Scientist: The target is a STAS/SEC14 domain-containing protein from Cytophagales.

Target sequence: MEILHNSKFYHIRYEKEHELFHYYHPPETLDMTAGQYLQELEIFIKHALKHKPKVVLGDMRDFNFIITPYIQEWIDEHLFTAMEAIGLQKNAILLTPQFIIQLSVKQAIEENPNATIKTRYFDNERAAREWLLA

Starting binder sequence: MTRKEKIDAILEILEEIIDKYPGGAQFREEYKKLKAERNSKNLSIQALLLFAAKILSQFAKEEGDKEEAVRYYRRALRQ

Here is the predicted structure of the unmutated complex.
Amino acid sequence: MEILHNSKFYHIRYEKEHELFHYYHPPETLDMTAGQYLQELEIFIKHALKHKPKVVLGDMRDFNFIITPYIQEWIDEHLFTAMEAIGLQKNAILLTPQFIIQLSVKQAIEENPNATIKTRYFDNERAAREWLLA
Amino acid sequence: MTRKEKIDAILEILEEIIDKYPGGAQFREEYKKLKAERNSKNLSIQALLLFAAKILSQFAKEEGDKEEAVRYYRRALRQ
Repeated sequence: MEILHNSKFYHIRYEKEHELFHYYHPPETLDMTAGQYLQELEIFIKHALKHKPKVVLGDMRDFNFIITPYIQEWIDEHLFTAMEAIGLQKNAILLTPQFIIQLSVKQAIEENPNATIKTRYFDNERAAREWLLA
Repeated sequence: MTRKEKIDAILEILEEIIDKYPGGAQFREEYKKLKAERNSKNLSIQALLLFAAKILSQFAKEEGDKEEAVRYYRRALRQ
């Protein structure tokens, strides 16, 4: 396991043996601005272009940020475009049980349905890893 | 809309949500603090949207009316 990034808002790790990126958004995202979020996503894209993972495990259970339409548009144009370009296969996301926050994250991801990337949502890491590595 | 107009519009939506639901009283003091900062450059739209998401998530769970909670959320988000 290699640590690629470790900021106040975003922790990114690479499991080379699984071709897997793991990321975590800590509760401090409560203090994160939109500009800071986009900067963190640019860092994720940079590492993804370099390492070309096949699967991503995203831990958003502590994510305290609302993805607005402007940010959704940026994510579609830059993040999902990059993930498609590197051939990402599966995207597993761990979500908080808070209904509206779940909705915010799901809408950001499902607004850009990509037939080549399979996305699923989980409430525990074990289930997510089983699906990603199957 | 200007930033101030967006903040004012979201605050109106928050007050409507708080007044509508029986459990809204528990959020009244937090709402008053946010409203008191309405002219501050430090009050963020993110903070208001997170407050709305917190309240609406709770009301959707307690009242069982998820569709209405989503409608309020979308109104706040699109300001």

Colleague: Every structure and outcome here is a computed prediction, and none rests on measurement.

Scientist: What does S57R+K66H do to the starting binder?

Colleague: Computed binding goes down sharply. In the starting design, binder Ser57 on helix 3 touches target Gln98 and hydrogen-bonds to the backbone of target Ile100, while binder Lys66 on helix 4 rests against target Phe99. The variant cannot be placed reliably, so its contacts are unknown. Arginine may be too long for a site so near the target's backbone, but histidine could also contribute. The starting design remains the reference, the one each trial builds on and is compared with.

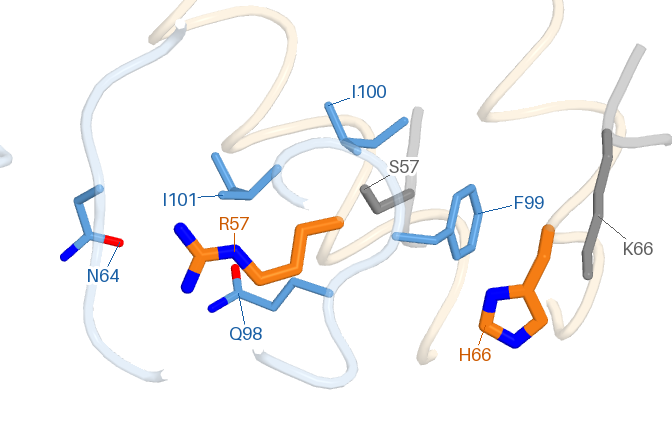
S57R+K66H near target Gln98, Phe99 and Ile100, with old side chains in gray, new ones in orange and target residues in blue. In every panel, a dashed line is a polar contact in that particular model; the text counts only contacts that most of the models share.

Scientist: And L50Y+L56I, both on helix 3?

Colleague: That pair underperforms in silico and is dropped. Binder Leu50 lies against the target loop at Asn64, Phe65 and Ile66, and binder Leu56 meets target Ile100. No dependable arrangement emerges for the variant. Tyrosine adds bulk and a hydroxyl, while isoleucine branches nearer the backbone, and either might disturb a close hydrophobic fit.

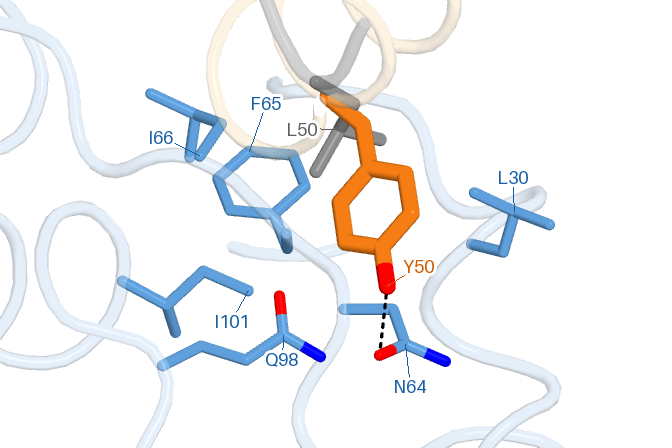
L50Y beside target Leu30, Asn64, Phe65 and Ile66.

Scientist: How does S57D+L77Q fare?

Colleague: It is predicted to boost binding and becomes the reference. Binder Asp57 keeps serine's contact with target Gln98, adds one with Phe99, and hydrogen-bonds to the backbone of both Phe99 and Ile100. Those residues begin a target helix, where exposed backbone NH groups typically welcome a carboxylate. On helix 4, Gln77 touches target Pro69 where leucine touched Thr68, and binder Leu50 loses target Asn64. The added backbone bond is a plausible cause, though the substitutions are not separated.

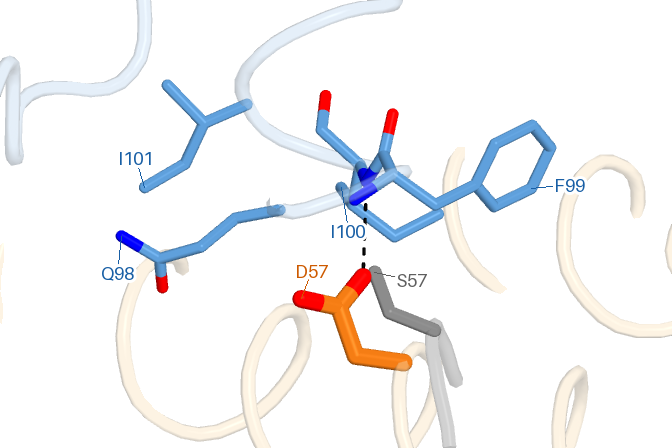
S57D with target Gln98, Phe99, Ile100 and Ile101.

Scientist: What about Y72F+R74E on helix 4?

Colleague: Computed binding goes up, and both substitutions are carried forward. Binder position 72 has no consistent contact with the target as either tyrosine or phenylalanine. Binder Arg74 hydrogen-bonds to target Gln107, and so does Glu74, since a glutamine amide can both donate and accept. With the same partner before and after, the contacts do not explain the gain.

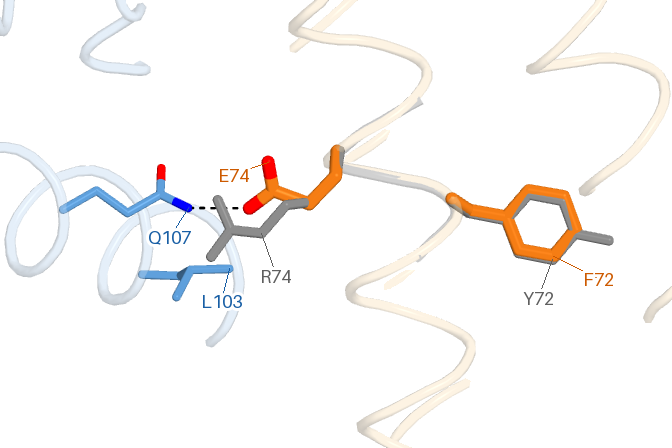
Y72F+R74E with target Leu103 and Gln107.

Scientist: What happens with L56Y+Q77R?

Colleague: It is predicted to be severely damaging, so the reference stays. Binder Leu56 sits against target Ile100 and binder Gln77 against target Pro69, but the variant has no trustworthy position on the target. Both replacements are larger, so crowding is possible at either site.

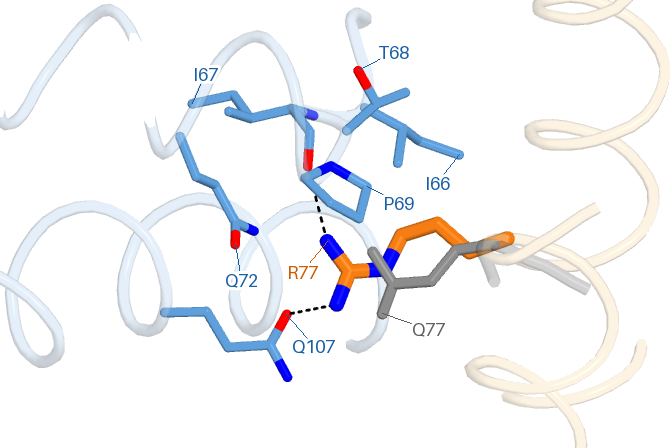
Q77R near target Thr68, Pro69, Gln72 and Gln107.

Scientist: Does L49F+E74V change anything?

Colleague: It is predicted to diminish binding and is not kept. On helix 3, binder Phe49 retains leucine's contact with target Ile66 and also reaches Thr68. Binder Val74 has no polar side chain and loses the hydrogen bond to target Gln107, which binder Gln77 picks up. Meanwhile binder Asp57 no longer nestles against target Gln98 and Phe99. This suggests that a wider contact in one place can come with a looser fit in another.

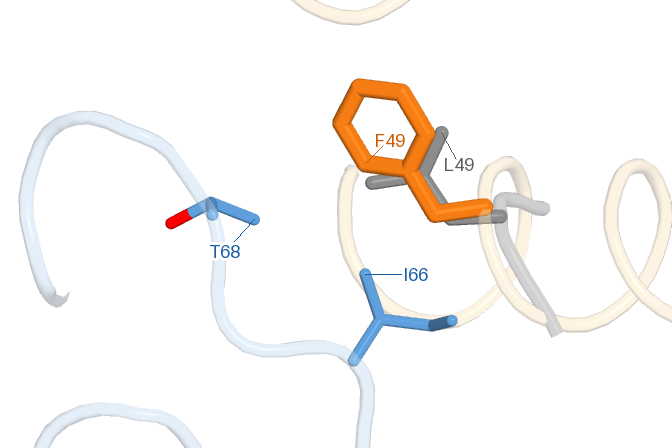
L49F beside target Ile66 and Thr68.

Scientist: And R3K+A76L?

Colleague: This variant outperforms the reference in silico and replaces it. Neither binder position 3 on helix 1 nor position 76 on helix 4 engages the target consistently, before or after. Next to Leu76, however, binder Gln77 gains a hydrogen bond to target Gln107. The effect may be indirect, though that bond also appears with L49F+E74V, so it is no guarantee of improvement.

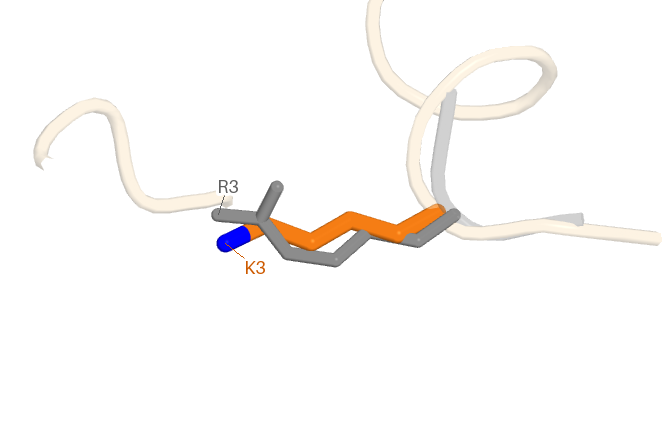
R3K, with no target residue close enough to be drawn.

Scientist: What comes of Q46R+A60E on helix 3?

Colleague: Computed binding drops steeply, and both are discarded. Binder Gln46 lies against target Phe65 and Ile66 and hydrogen-bonds to the Ile66 backbone, while binder Ala60 only grazes target Phe99. The variant's placement is uncertain. Arginine may be unable to reproduce glutamine's bonding geometry, and glutamate would put a charge near an aromatic ring.

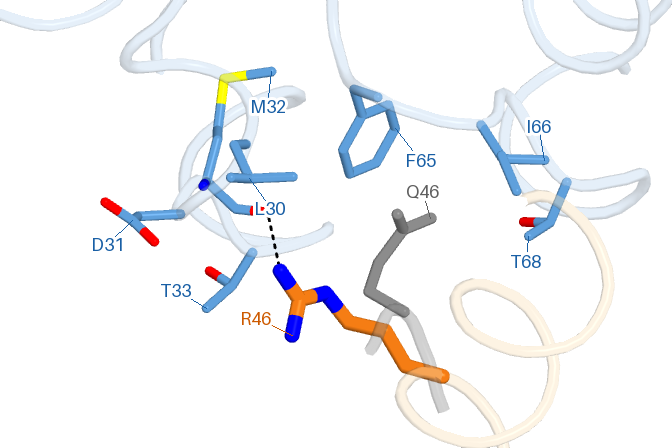
Q46R near target Met32, Phe65, Ile66 and Thr68.

Scientist: How about L50A+L56F?

Colleague: It underperforms badly in silico, leaving the reference unchanged. Binder Leu50 and Leu56 cover target Ile66 and Ile100 respectively, and without them no clear binding arrangement is found. Alanine could leave a gap at one site, and phenylalanine could fit poorly at the other. Isoleucine, tyrosine and phenylalanine at 56 all appear in poorer variants, hinting that leucine's shape matters, although each comes with another substitution.

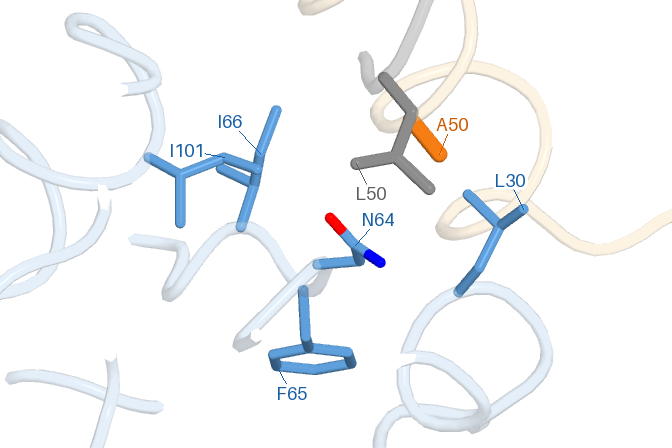
L50A beside target Asn64, Phe65 and Ile66.

Scientist: What is the prediction for D57N+A69L?

Colleague: A large fall in computed binding, so neither is adopted. Binder Asn57 still hydrogen-bonds to the backbone of target Phe99 and Ile100 and still touches Gln98, but leans on Ile100 instead of Phe99. On helix 4, binder Ala69 brushes Phe99 and Ile100, whereas Leu69 makes no lasting contact. The contacts alone hardly explain so large a loss. Aspartate's charge may strengthen those backbone bonds, or leucine may be too bulky at 69.

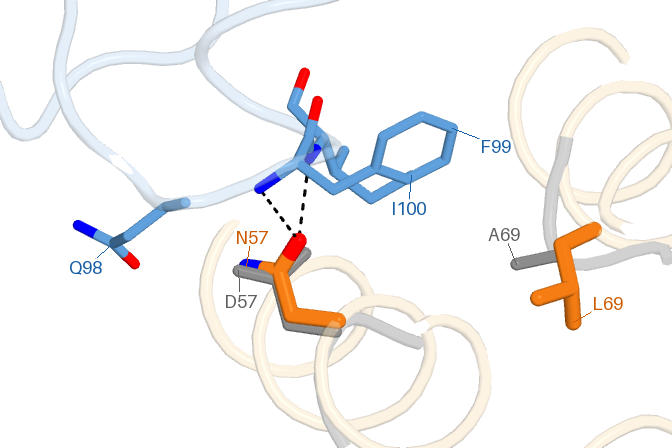
D57N+A69L with target Gln98, Phe99 and Ile100.

Scientist: And A9N+E12D on helix 1?

Colleague: The pair is predicted to be tolerated, with about the same result as the reference, which is retained. Neither binder position has a regular partner on the target in either version, consistent with the lack of effect.

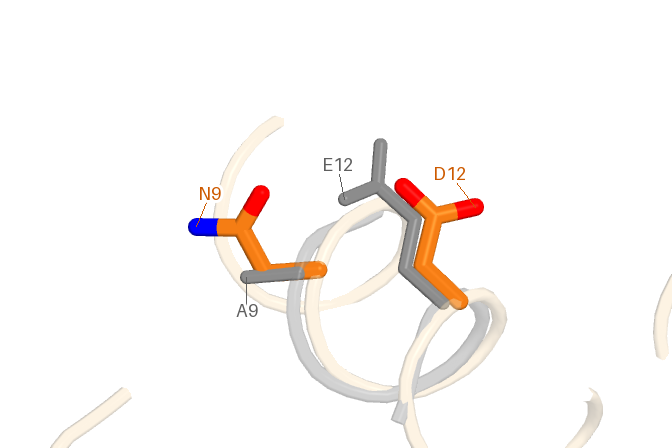
A9N+E12D, with no target residue near enough to show.

Scientist: What does L50Y+K66M do?

Colleague: It is predicted to diminish binding greatly and is set aside. Binder Met66 touches target Phe99, as lysine does. Binder Tyr50 gives up leucine's contact with target Ile66 and meets Leu30, Asn64 and Ile101 instead. Both variants carrying Tyr50 fare worse, which suggests that new neighbours do not compensate for leaving Ile66, though losing lysine's charge may matter here too.

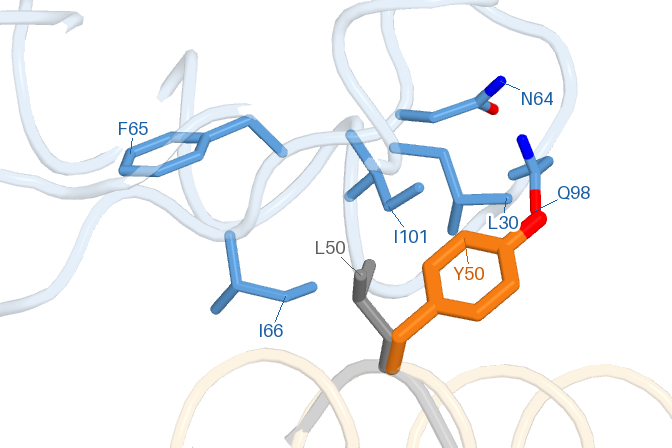
L50Y among target Leu30, Asn64, Ile66 and Ile101.

Scientist: How does Q46S+D57Y compare?

Colleague: Computed binding goes far down, and the reference holds. Binder Gln46 and Asp57 both hydrogen-bond to the target's backbone, the former at Ile66 and the latter at Phe99 and Ile100. The variant cannot be positioned with confidence. Serine is probably too short to stand in for glutamine, and tyrosine too large for aspartate's niche, so both anchors may be lost together.

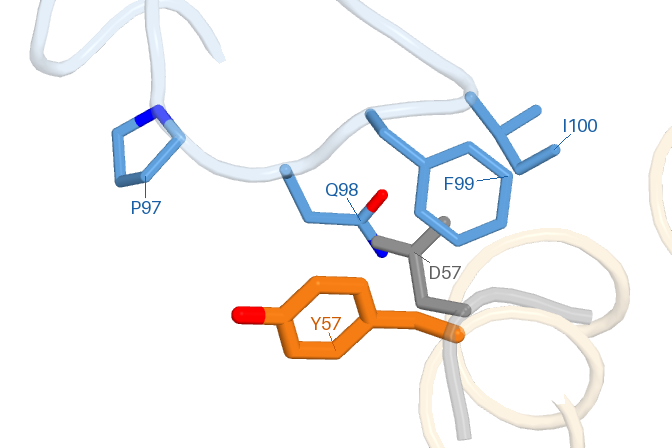
D57Y near target Pro97, Gln98, Phe99 and Ile100.

Scientist: What about S44T+E62D?

Colleague: It is predicted to be advantageous and becomes the new reference. Binder position 44 is in the loop before helix 3, and position 62 is on that helix. Neither holds a contact with the target before or after, so the contacts offer no explanation. A subtle effect on how helix 3 is presented is conceivable.

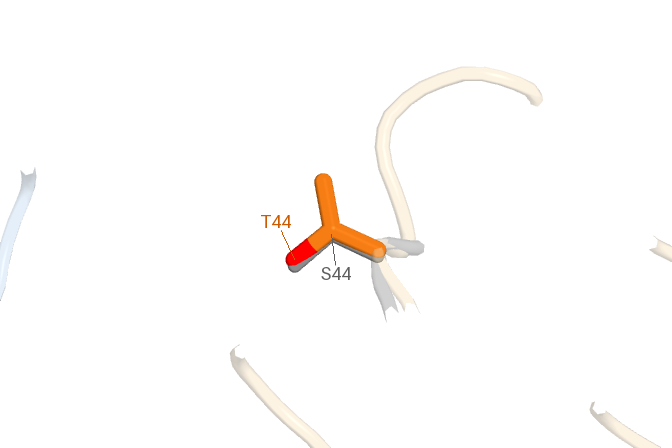
S44T, with no target residue within drawing distance.

Scientist: And L49S+L50K?

Colleague: That combination underperforms by a wide margin in silico and is not taken forward. Both binder leucines touch target Ile66. Ser49 still does, but Lys50 instead hydrogen-bonds to the backbone of target Leu30 and Met32. Binder Tyr73 also loses target Ile66, and binder Asp57 no longer rests against target Phe99. The new polar bonds seem a poor exchange for hydrophobic cover around Ile66.

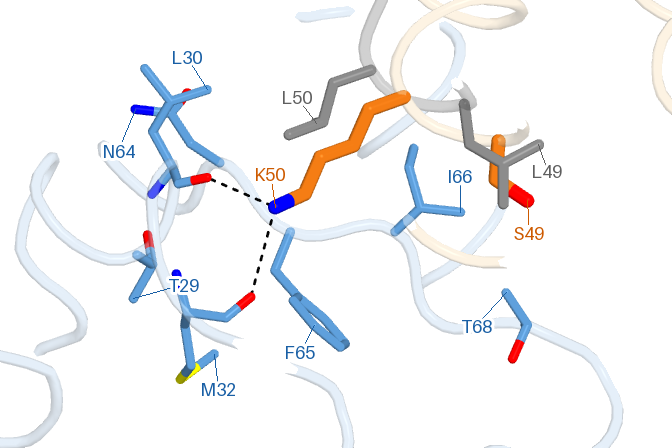
L49S+L50K with target Leu30, Met32, Phe65 and Ile66.

Scientist: What happens with L50A+K66L?

Colleague: Computed binding falls heavily, so the reference is unchanged. Binder Leu50 contacts target Ile66 and binder Lys66 contacts target Phe99, but the variant gives no credible complex to inspect. As in the earlier trial with Ala50, a lone methyl group may leave Ile66 poorly covered. Leucine at 66 also lacks lysine's reach and charge, and the two effects cannot be disentangled.

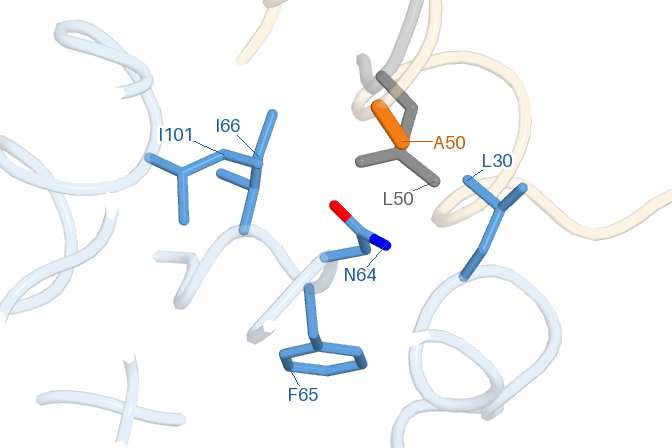
L50A near target Leu30, Phe65, Ile66 and Ile101.

Scientist: How does L49F+A53K fare?

Colleague: It is predicted to be highly damaging and is rejected. Binder Phe49 again adds target Thr68 to Ile66. On helix 3, binder Ala53 touches only target Ile100, whereas Lys53 also reaches Ile66, Gln98 and Ile101 and hydrogen-bonds to Gln98. Binder Ala69 settles against target Phe99. But binder Gln46 no longer lies against target Ile66, and binder Asp57 loses both its side-by-side contact and its backbone bond with Phe99. Lysine may wedge into a space suited to alanine and shift those anchors, though Phe49 could share responsibility.

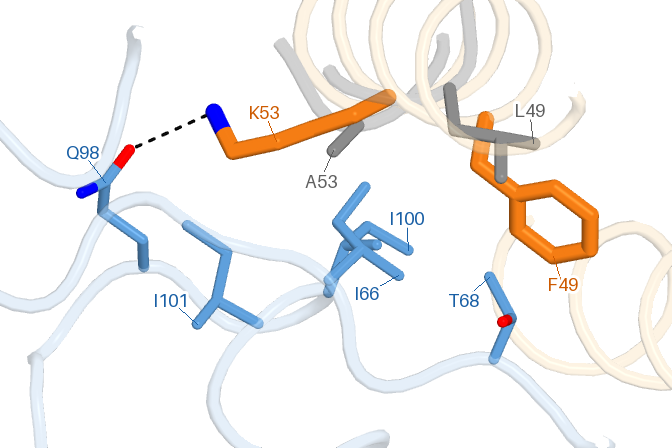
L49F+A53K with target Ile66, Thr68, Gln98, Ile100 and Ile101.

Scientist: And Q46V+D57N?

Colleague: Computed binding goes down markedly, and neither substitution is kept. The variant's position is unresolved. Valine's side chain cannot make binder Gln46's hydrogen bond to the backbone of target Ile66, and asparagine removes binder Asp57's charge beside target Phe99 and Ile100. Asparagine can preserve those backbone bonds, as with D57N+A69L, so valine may be the greater disruption.

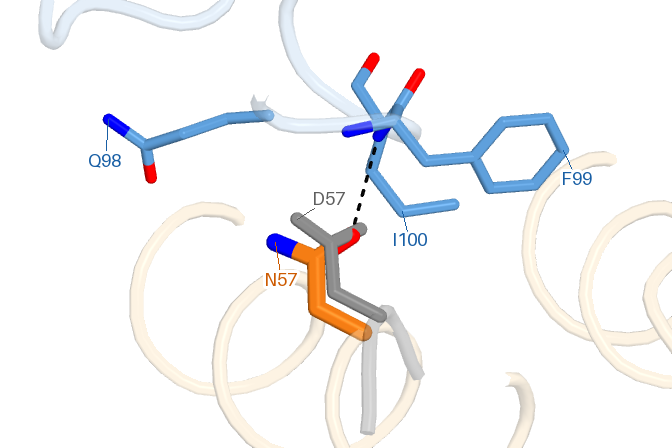
D57N beside target Gln98, Phe99 and Ile100.

Scientist: Which design is best overall?

Colleague: The reference that carries R3K+S44T+S57D+E62D+Y72F+R74E+A76L+L77Q. It far outperforms the starting design in silico, and its interface is modelled with confidence.

Final binder sequence: MTKKEKIDAILEILEEIIDKYPGGAQFREEYKKLKAERNSKNLTIQALLLFAAKILDQFAKDEGDKEEAVRFYERLQRQ

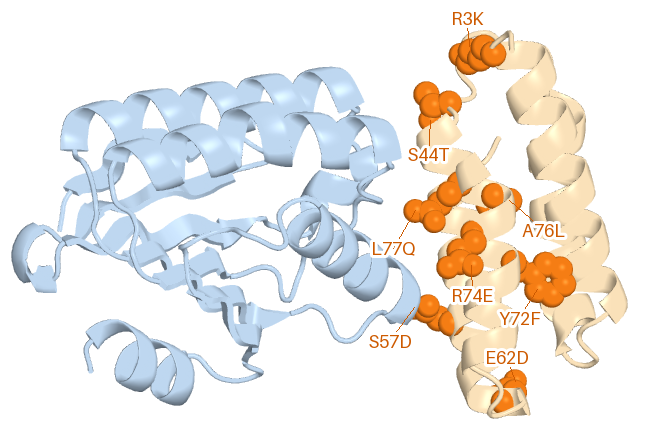
The whole final complex, with the target in pale blue, the binder in pale orange and side chains that differ from the start as orange spheres.

Scientist: So what does this target want from a binder?

Colleague: The predictions favor hydrophobic cover over two target patches, each with a polar anchor to the backbone. At the target's Phe65 and Ile66 loop, binder Gln46 supplies the hydrogen bond, and Leu49 and Leu50 cover Ile66. At target Phe99 and Ile100, binder Asp57 bonds to the backbone, while a small Ala53 and Leu56 meet Ile100.

On binder helix 4, they favor the long chain of Lys66 against target Phe99, Val70 against Phe99 and Leu103, and the ring of Tyr73 spanning Ile66, Ile100 and Leu103, although positions 70 and 73 are never varied. Binder Gln77 touches target Pro69 and offers an amide to Gln107. Some gains come from positions outside the interface and remain unexplained.

Since every trial pairs two substitutions, the cautions for single positions are inferences. The predictions argue against replacing binder Gln46, putting bulky or neutral residues in place of Asp57, enlarging Ala53, or exchanging the leucines at 49, 50 and 56 for smaller, polar or differently shaped side chains. Above all, they disfavor adding contacts at the expense of the backbone anchors or the cover on target Ile66.